# Stepwise mutation of a nanobody against a Planosporangium anti-sigma factor antagonist

The starting design was a 122-residue nanobody, directed at an anti-sigma factor antagonist from Planosporangium, or possibly one domain of it. All structures and binding outcomes here came from computer prediction, not measurement.

Target: MATPRTFLLVDEQAGDPDGDTVLRIRGELDLSTAEQLRAAAAPYLTAGGRLVLDLSEVTFCDSTGLAVLVGFHKRLAASGGGLELYAPVQRVRHLLHITGLNRVFRVRTEGEEAAPR

Starting nanobody: QVQLVESGGGSVQAGGSLRLSCAASGSTFGIYSMGWYRQAPGKQRELVAAINSDGETGYADFVKGRFTISRDNAKNTVYLQMNSLKPEDTAVYYCKAVRQLSDDYFDFKKYWGQGTQVTVSS

Predicted complex (target, then binder):
Amino acid sequence: MATPRTFLLVDEQAGDPDGDTVLRIRGELDLSTAEQLRAAAAPYLTAGGRLVLDLSEVTFCDSTGLAVLVGFHKRLAASGGGLELYAPVQRVRHLLHITGLNRVFRVRTEGEEAAPR
Amino acid sequence: QVQLVESGGGSVQAGGSLRLSCAASGSTFGIYSMGWYRQAPGKQRELVAAINSDGETGYADFVKGRFTISRDNAKNTVYLQMNSLKPEDTAVYYCKAVRQLSDDYFDFKKYWGQGTQVTVSS
Repeated sequence: MATPRTFLLVDEQAGDPDGDTVLRIRGELDLSTAEQLRAAAAPYLTAGGRLVLDLSEVTFCDSTGLAVLVGFHKRLAASGGGLELYAPVQRVRHLLHITGLNRVFRVRTEGEEAAPR
Repeated sequence: QVQLVESGGGSVQAGGSLRLSCAASGSTFGIYSMGWYRQAPGKQRELVAAINSDGETGYADFVKGRFTISRDNAKNTVYLQMNSLKPEDTAVYYCKAVRQLSDDYFDFKKYWGQGTQVTVSS
């Protein structure tokens, strides 16, 4: 029996220069990937404005992964910005719900418009 | 309203250094998060470095310790010190200022400078 090391890929998505910064995250968010995610997101946490994390290809997230996201939320708030989670899969949405973090994070499902009026 | 004017661009040989400045006028500079972005021909604009109102900094991975962002709130100026320049750093460099407009919304005011050209020859 072997538990393979998890992987994480983070890509800045092409976007409107006046729009939000979007980072697409693929893979698993856990202890083994936490520092990679922190490093990849770090420059966007101080730039201000909305940072969107596209979680549609995040297949696993545990309490360590959630703690990283809470840290992003706090750092963005300190920089006059805000964190939005886009399209988390059902198991991640469930984890947010049972932890109460669904009330902390702005979560947008696939197909919903950003920044309602 | 804020106006941003970049300066300090130019041509330099690989391995050289340049210091970019972005002077802000109009509004209180200290409440803004500031960033440097760059755009090379045929590529999309990308973040290089950012510094928030508390002085915390962030750098894109490709910087690898070669660039340093700083701010002087008394002079309403943000700087980008670029060392060990490489030909792939050739781009127009833009200054950006951002502040939040409302506590209840993700409402942000964004301002861009006109850009300053950096050219690094091999």

Numbering is sequential along each chain, without an antibody scheme. The nanobody's framework L47 and CDR2 A50 lay against the target helix spanning P43 to A47. Its S33 and N52 hydrogen-bonded to target S79, its G58 backbone bonded to target T46, and its E56 formed a salt bridge with target R75. CDR3 covered the neighboring loops and strands, with V98 on target G48, Q100 on G80, F106 and F108 around R50, and K110 reaching D18 and G19.

Each step mutated the parent sequence, meaning the best nanobody so far, and was compared with it.

## F108->Y

F108->Y, in CDR3, was expected to leave affinity about the same. The phenylalanine had rested on target G49, R50 and G81. Tyrosine kept G49 and R50, reached R117, and hydrogen-bonded to D20 and the R50 backbone. New hydrogen bonds must repay the cost of displacing water, which may explain why the parent sequence stood.

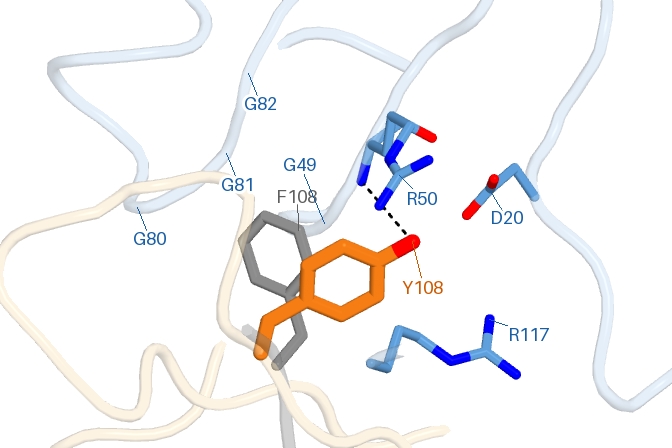
F108->Y near target D20, G49 and R50, with the old side chain gray, the new one orange and target residues blue. The close-ups each come from a single predicted structure, whose polar contacts are dashed; some don't hold up in repeat predictions, and the text doesn't count them.

## G58->D

G58->D, in CDR2, was expected to reduce affinity sharply. Glycine had bonded to target T46 through its backbone, whereas the mutant had no reliable docked arrangement and was dropped. So close an approach probably left little room for a charged side chain.

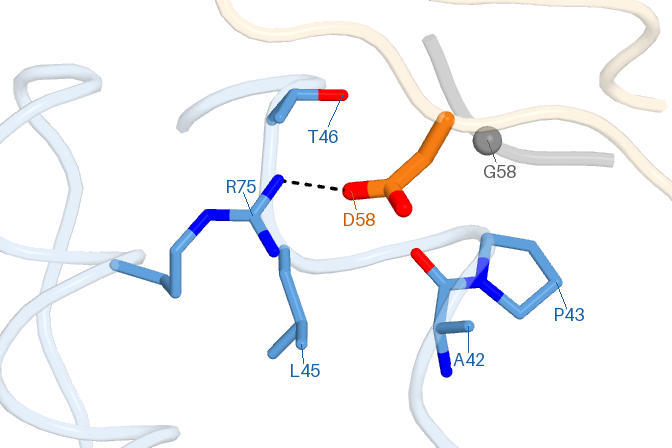
G58->D near target P43, T46 and R75.

## S33->D

A large loss of affinity was also predicted for S33->D in CDR1. The serine had hydrogen-bonded to the backbone of target S79, and with aspartate the complex could not be placed with confidence. A carboxylate facing backbone carbonyls would plausibly be repelled, and serine stayed.

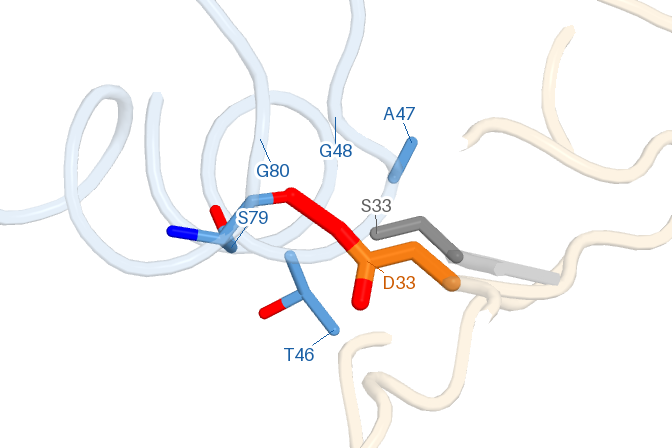
S33->D near target A47, G48 and S79.

## Q100->R

Q100->R, in CDR3, was expected to enhance affinity. Arginine touched target G80 just as glutamine had, while nanobody Y105 gained contact with target G82. A positive charge may suit the carbonyls at the end of the nearby target helix, though the contacts barely explained the gain. This mutant became the parent sequence.

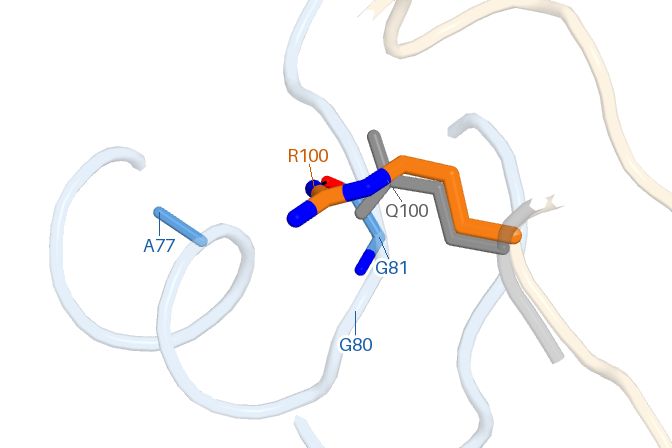
Q100->R near target A77, G80 and G81.

## F106->A

F106->A, in CDR3, made little difference to predicted affinity. The ring had covered target R50, E84 and R106, and alanine replaced that packing with a backbone hydrogen bond to R50. The ring thus appeared dispensable, but the mutation was not kept.

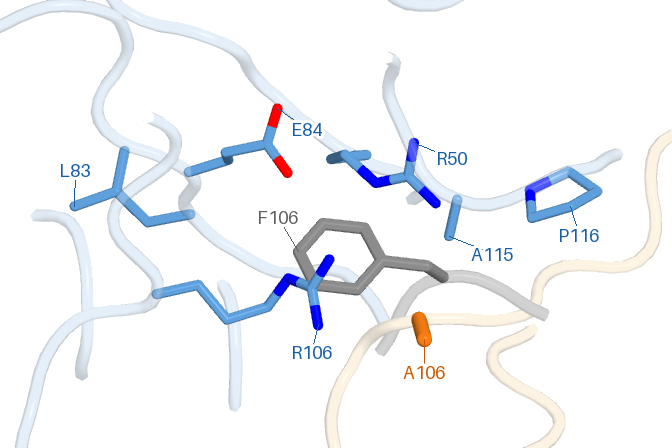
F106->A near target R50, E84 and R106.

## S33->G/N52->Y

S33->G/N52->Y, spanning CDR1 and CDR2, was expected to reduce affinity greatly. Both original residues had hydrogen-bonded to target S79, and the double mutant yielded no trustworthy complex. Losing those bonds or crowding the site with tyrosine could have been responsible. The effects could not be separated, and both mutations were discarded.

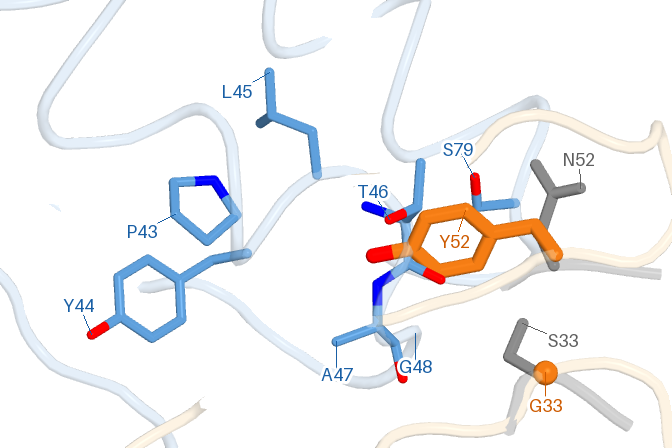
S33->G/N52->Y laid onto the earlier design's pose, near target T46, A47 and S79.

## K96->R/F106->W

Affinity was expected to rise with the CDR3 pair K96->R/F106->W. Lysine had only grazed target P17, whereas arginine hydrogen-bonded to the backbone of target A47. Tryptophan kept the old ring's partners and extended over target G82 and L83. Nanobody Y105 also reached target H73, although N52 lost its bond to target S79 and R100 left G80. Both mutations entered the parent sequence, and neither could be credited alone.

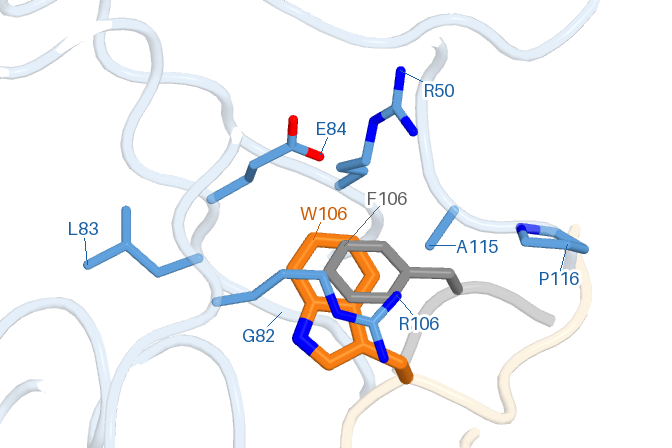
F106->W near target R50, G82, L83, E84 and R106.

## V98->S

V98->S, in CDR3, was expected to reduce affinity. Valine had sat against target G48, but serine only skimmed A47 to G49. Nanobody N52 regained target S79, yet R100 lost a bond to the target A77 backbone and Y105 left H73. Valine's branched side chain probably filled this space better, and it was retained.

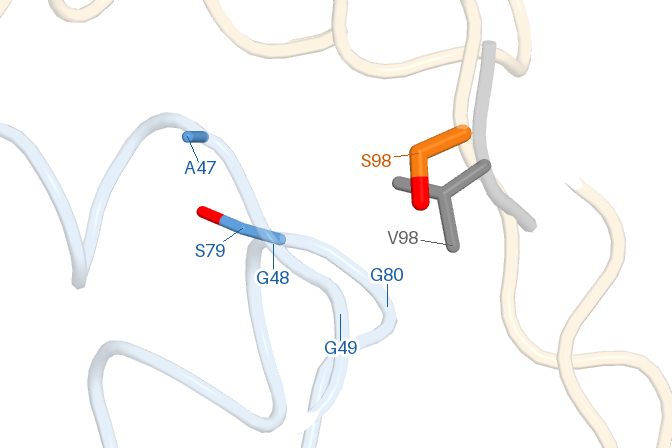
V98->S near target A47, G48 and G49.

## Y32->N

Y32->N, in CDR1, was expected to enhance affinity. Tyrosine had made no lasting contact, while asparagine settled against target S79 and G80. Nanobody S33 gained a bond to the target A47 backbone and N52 recovered its bond to S79, though V98 left G48. The smaller residue may have let CDR1 sit closer, and it joined the parent sequence.

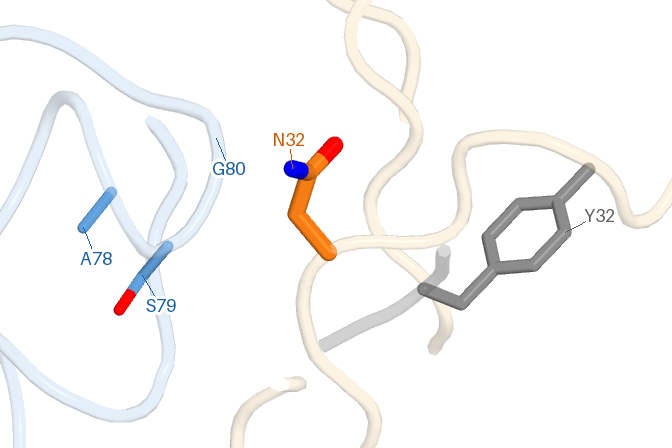
Y32->N near target A78, S79 and G80.

## W106->Y

Predicted affinity hardly moved with W106->Y. Tyrosine gave up target R50 and E84, kept G82, L83 and R106, and hydrogen-bonded to the L83 backbone, while its own backbone bonded to R117. The exchange seemed even, so tryptophan stayed.

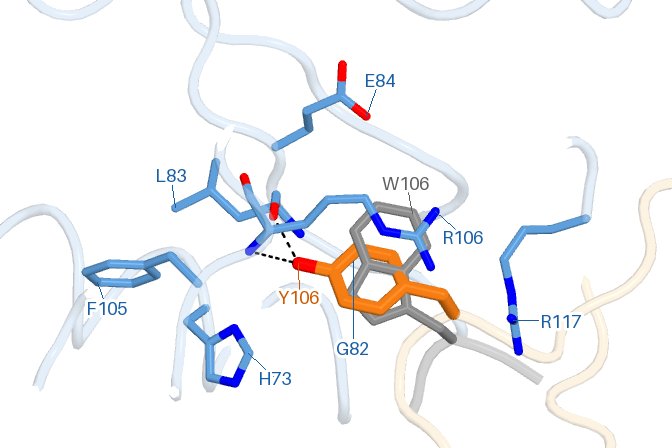
W106->Y near target G82, L83 and R106.

## Y105->P

Y105->P, in CDR3, was expected to preserve affinity. Tyrosine had touched target H73, A77, G81 and G82 and bonded to the V104 backbone. Proline kept only A77 and added a backbone-to-backbone bond with G81. Its rigidity may have offset the lost surface, but it was not adopted.

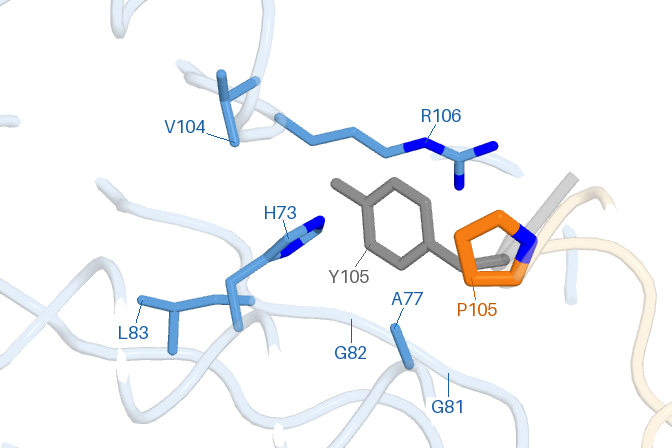
Y105->P near target H73, A77 and G81.

## Y105->L

Y105->L was expected to lower affinity and was set aside. Leucine likewise kept only target A77, and nanobody E56 lost its salt bridge with target R75. Leucine offered neither tyrosine's reach nor proline's backbone bond, which could explain the different outcomes.

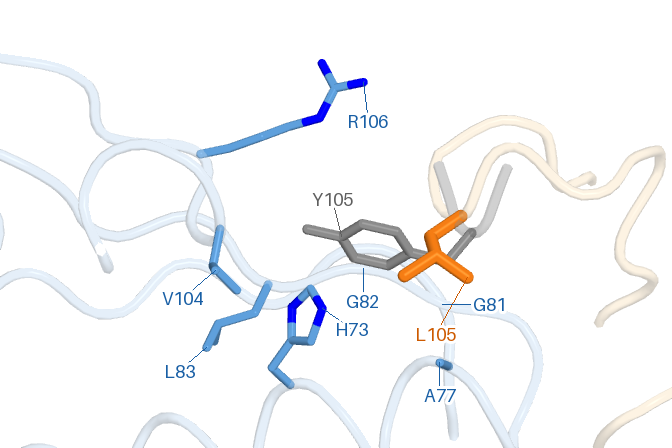
Y105->L near target H73, A77 and G81.

## Y59->R

For Y59->R, in CDR2, the prediction was reduced affinity. Both residues merely brushed target P43, and nanobody N52 even gained contact with target S79. The contacts did not explain the loss, and tyrosine was kept.

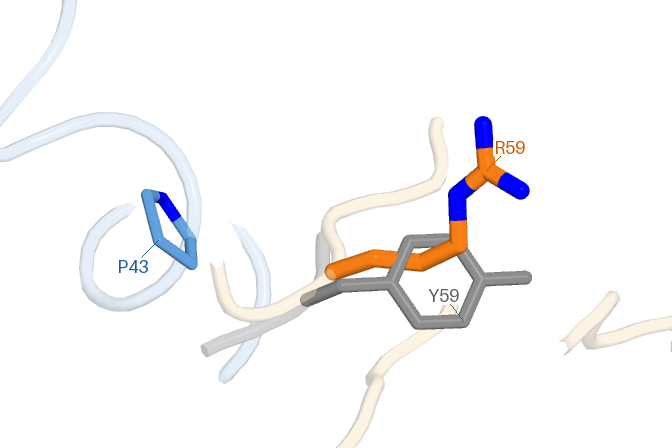
Y59->R near target P43.

## F108->M

F108->M brought no appreciable change in expected affinity. Methionine held target G49 and R50 but lost G80 and G81, while nanobody K110 traded its salt bridge with target D20 for a bond to the G19 backbone. A flexible hydrophobic chain apparently sufficed, and the parent sequence was unchanged.

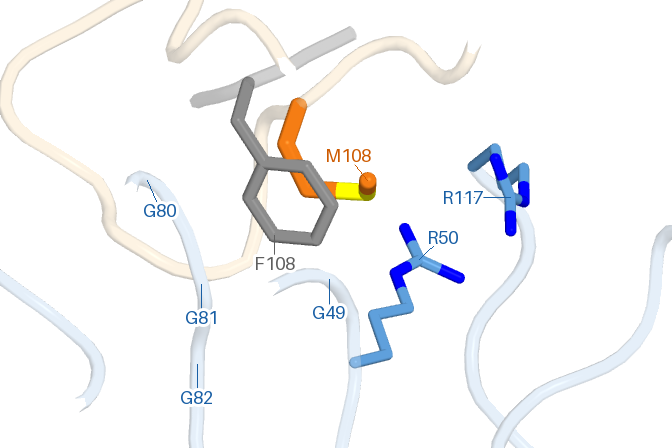
F108->M near target G49, R50, G80 and G81.

## S33->Q/W106->Y

S33->Q/W106->Y was expected to reduce affinity substantially. Glutamine kept serine's bond to the target A47 backbone but leaned on A47 instead of S79, and tyrosine again gave up target R50 and E84. Nanobody N52, R96 and V98 lost contacts with target T46, G48 and G80, respectively. Because W106->Y alone had been neutral, the longer glutamine was the likely cause, perhaps by wedging the surfaces apart. The pair was rejected.

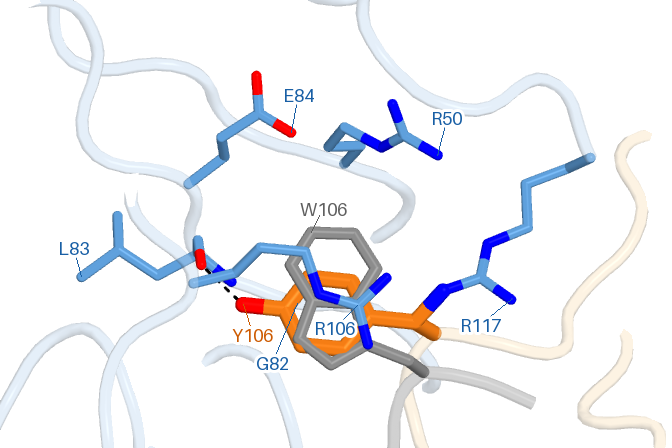
W106->Y near target R50, G82, L83 and R106.

## T57->S/W106->Y

With T57->S/W106->Y, affinity was expected to hold steady. Threonine and serine at CDR2 position 57 both lay at the fringe of target T46, and tyrosine again covered target G82, L83 and R106. The threonine methyl seemed unimportant, and neither mutation was carried forward.

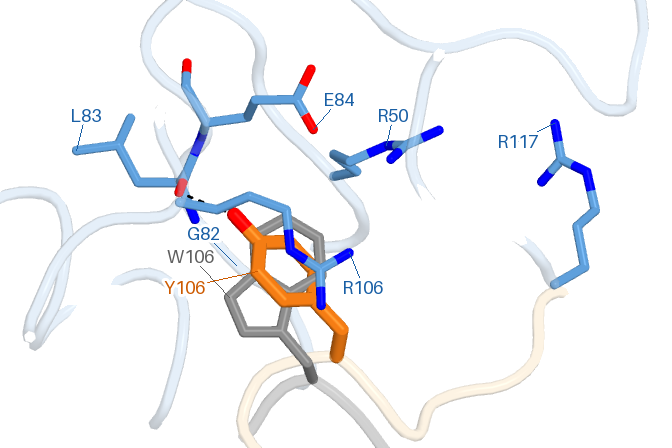
W106->Y near target G82, L83, E84 and R106.

## S33->R

S33->R was expected to cause a steep fall in affinity. Serine had fitted between target A47 and S79, and arginine left no dependable binding mode. With both charges and neutral glutamine faring badly, limited space was the simplest inference. Serine remained.

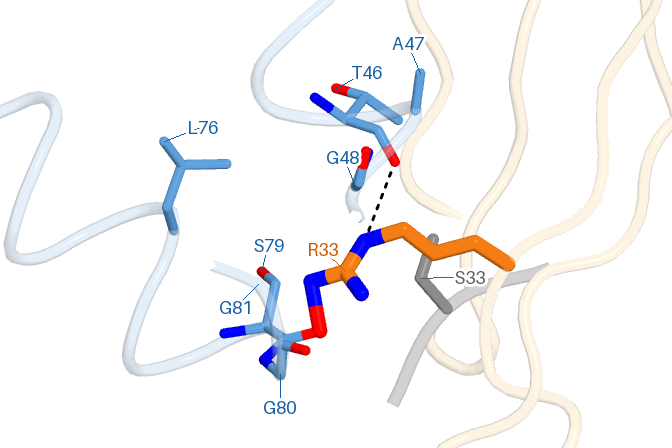
S33->R near target A47, G48 and S79.

## N52->M/V98->T

N52->M/V98->T was expected to leave affinity essentially level and was not kept. Methionine lost asparagine's hydrogen bond to target S79 but lay along T46, A78 and S79. Threonine kept valine's contact with target G80, added G48 and bonded to the S79 backbone. Unlike serine, it retained valine's branched shape, although compensation between the mutations could not be excluded.

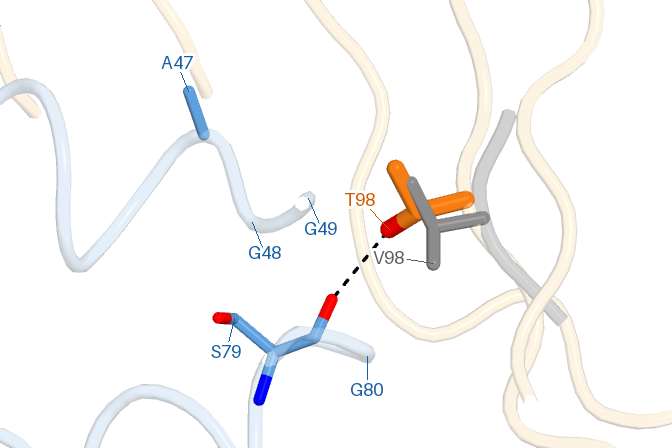
V98->T near target G48, S79 and G80.

## The resulting design

The best design carried Y32->N/K96->R/Q100->R/F106->W. It had a confidently modelled interface and was expected to bind far more strongly than the starting nanobody.

Final nanobody: QVQLVESGGGSVQAGGSLRLSCAASGSTFGINSMGWYRQAPGKQRELVAAINSDGETGYADFVKGRFTISRDNAKNTVYLQMNSLKPEDTAVYYCRAVRRLSDDYWDFKKYWGQGTQVTVSS

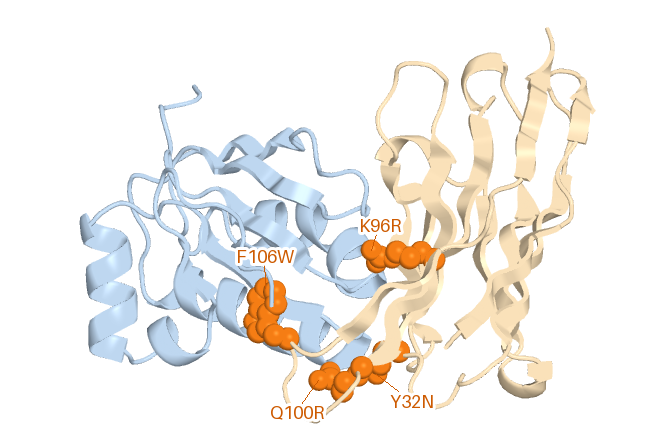
The final complex, with the target pale blue, the nanobody pale orange and the mutated side chains as orange spheres.

## What this target wants from a binder

The predictions favored a close fit against the target's A47 to G49 and S79 to G81 segments, where small residues left the backbone accessible. On the nanobody, this meant serine at 33, glycine at 58, a compact asparagine at 32 and a branched residue at 98. Arginines at 96 and 100 bonded to the target backbone at A47, G48 and A77, though R96 was introduced only together with W106. Nanobody L47, A50, N52 and E56 completed the contact with the target helices.

The predictions allowed more freedom farther along CDR3. Tyrosine or proline suited 105, and phenylalanine, tyrosine or methionine suited 108. The design kept tryptophan at 106 over the target strands, but tyrosine and, in an earlier parent sequence, alanine were tolerated there.

Above all, the predictions disfavored larger or charged residues at nanobody position 33, aspartate at 58, and glycine at 33 combined with tyrosine at 52. Serine at 98, leucine at 105 and arginine at 59 carried smaller predicted penalties.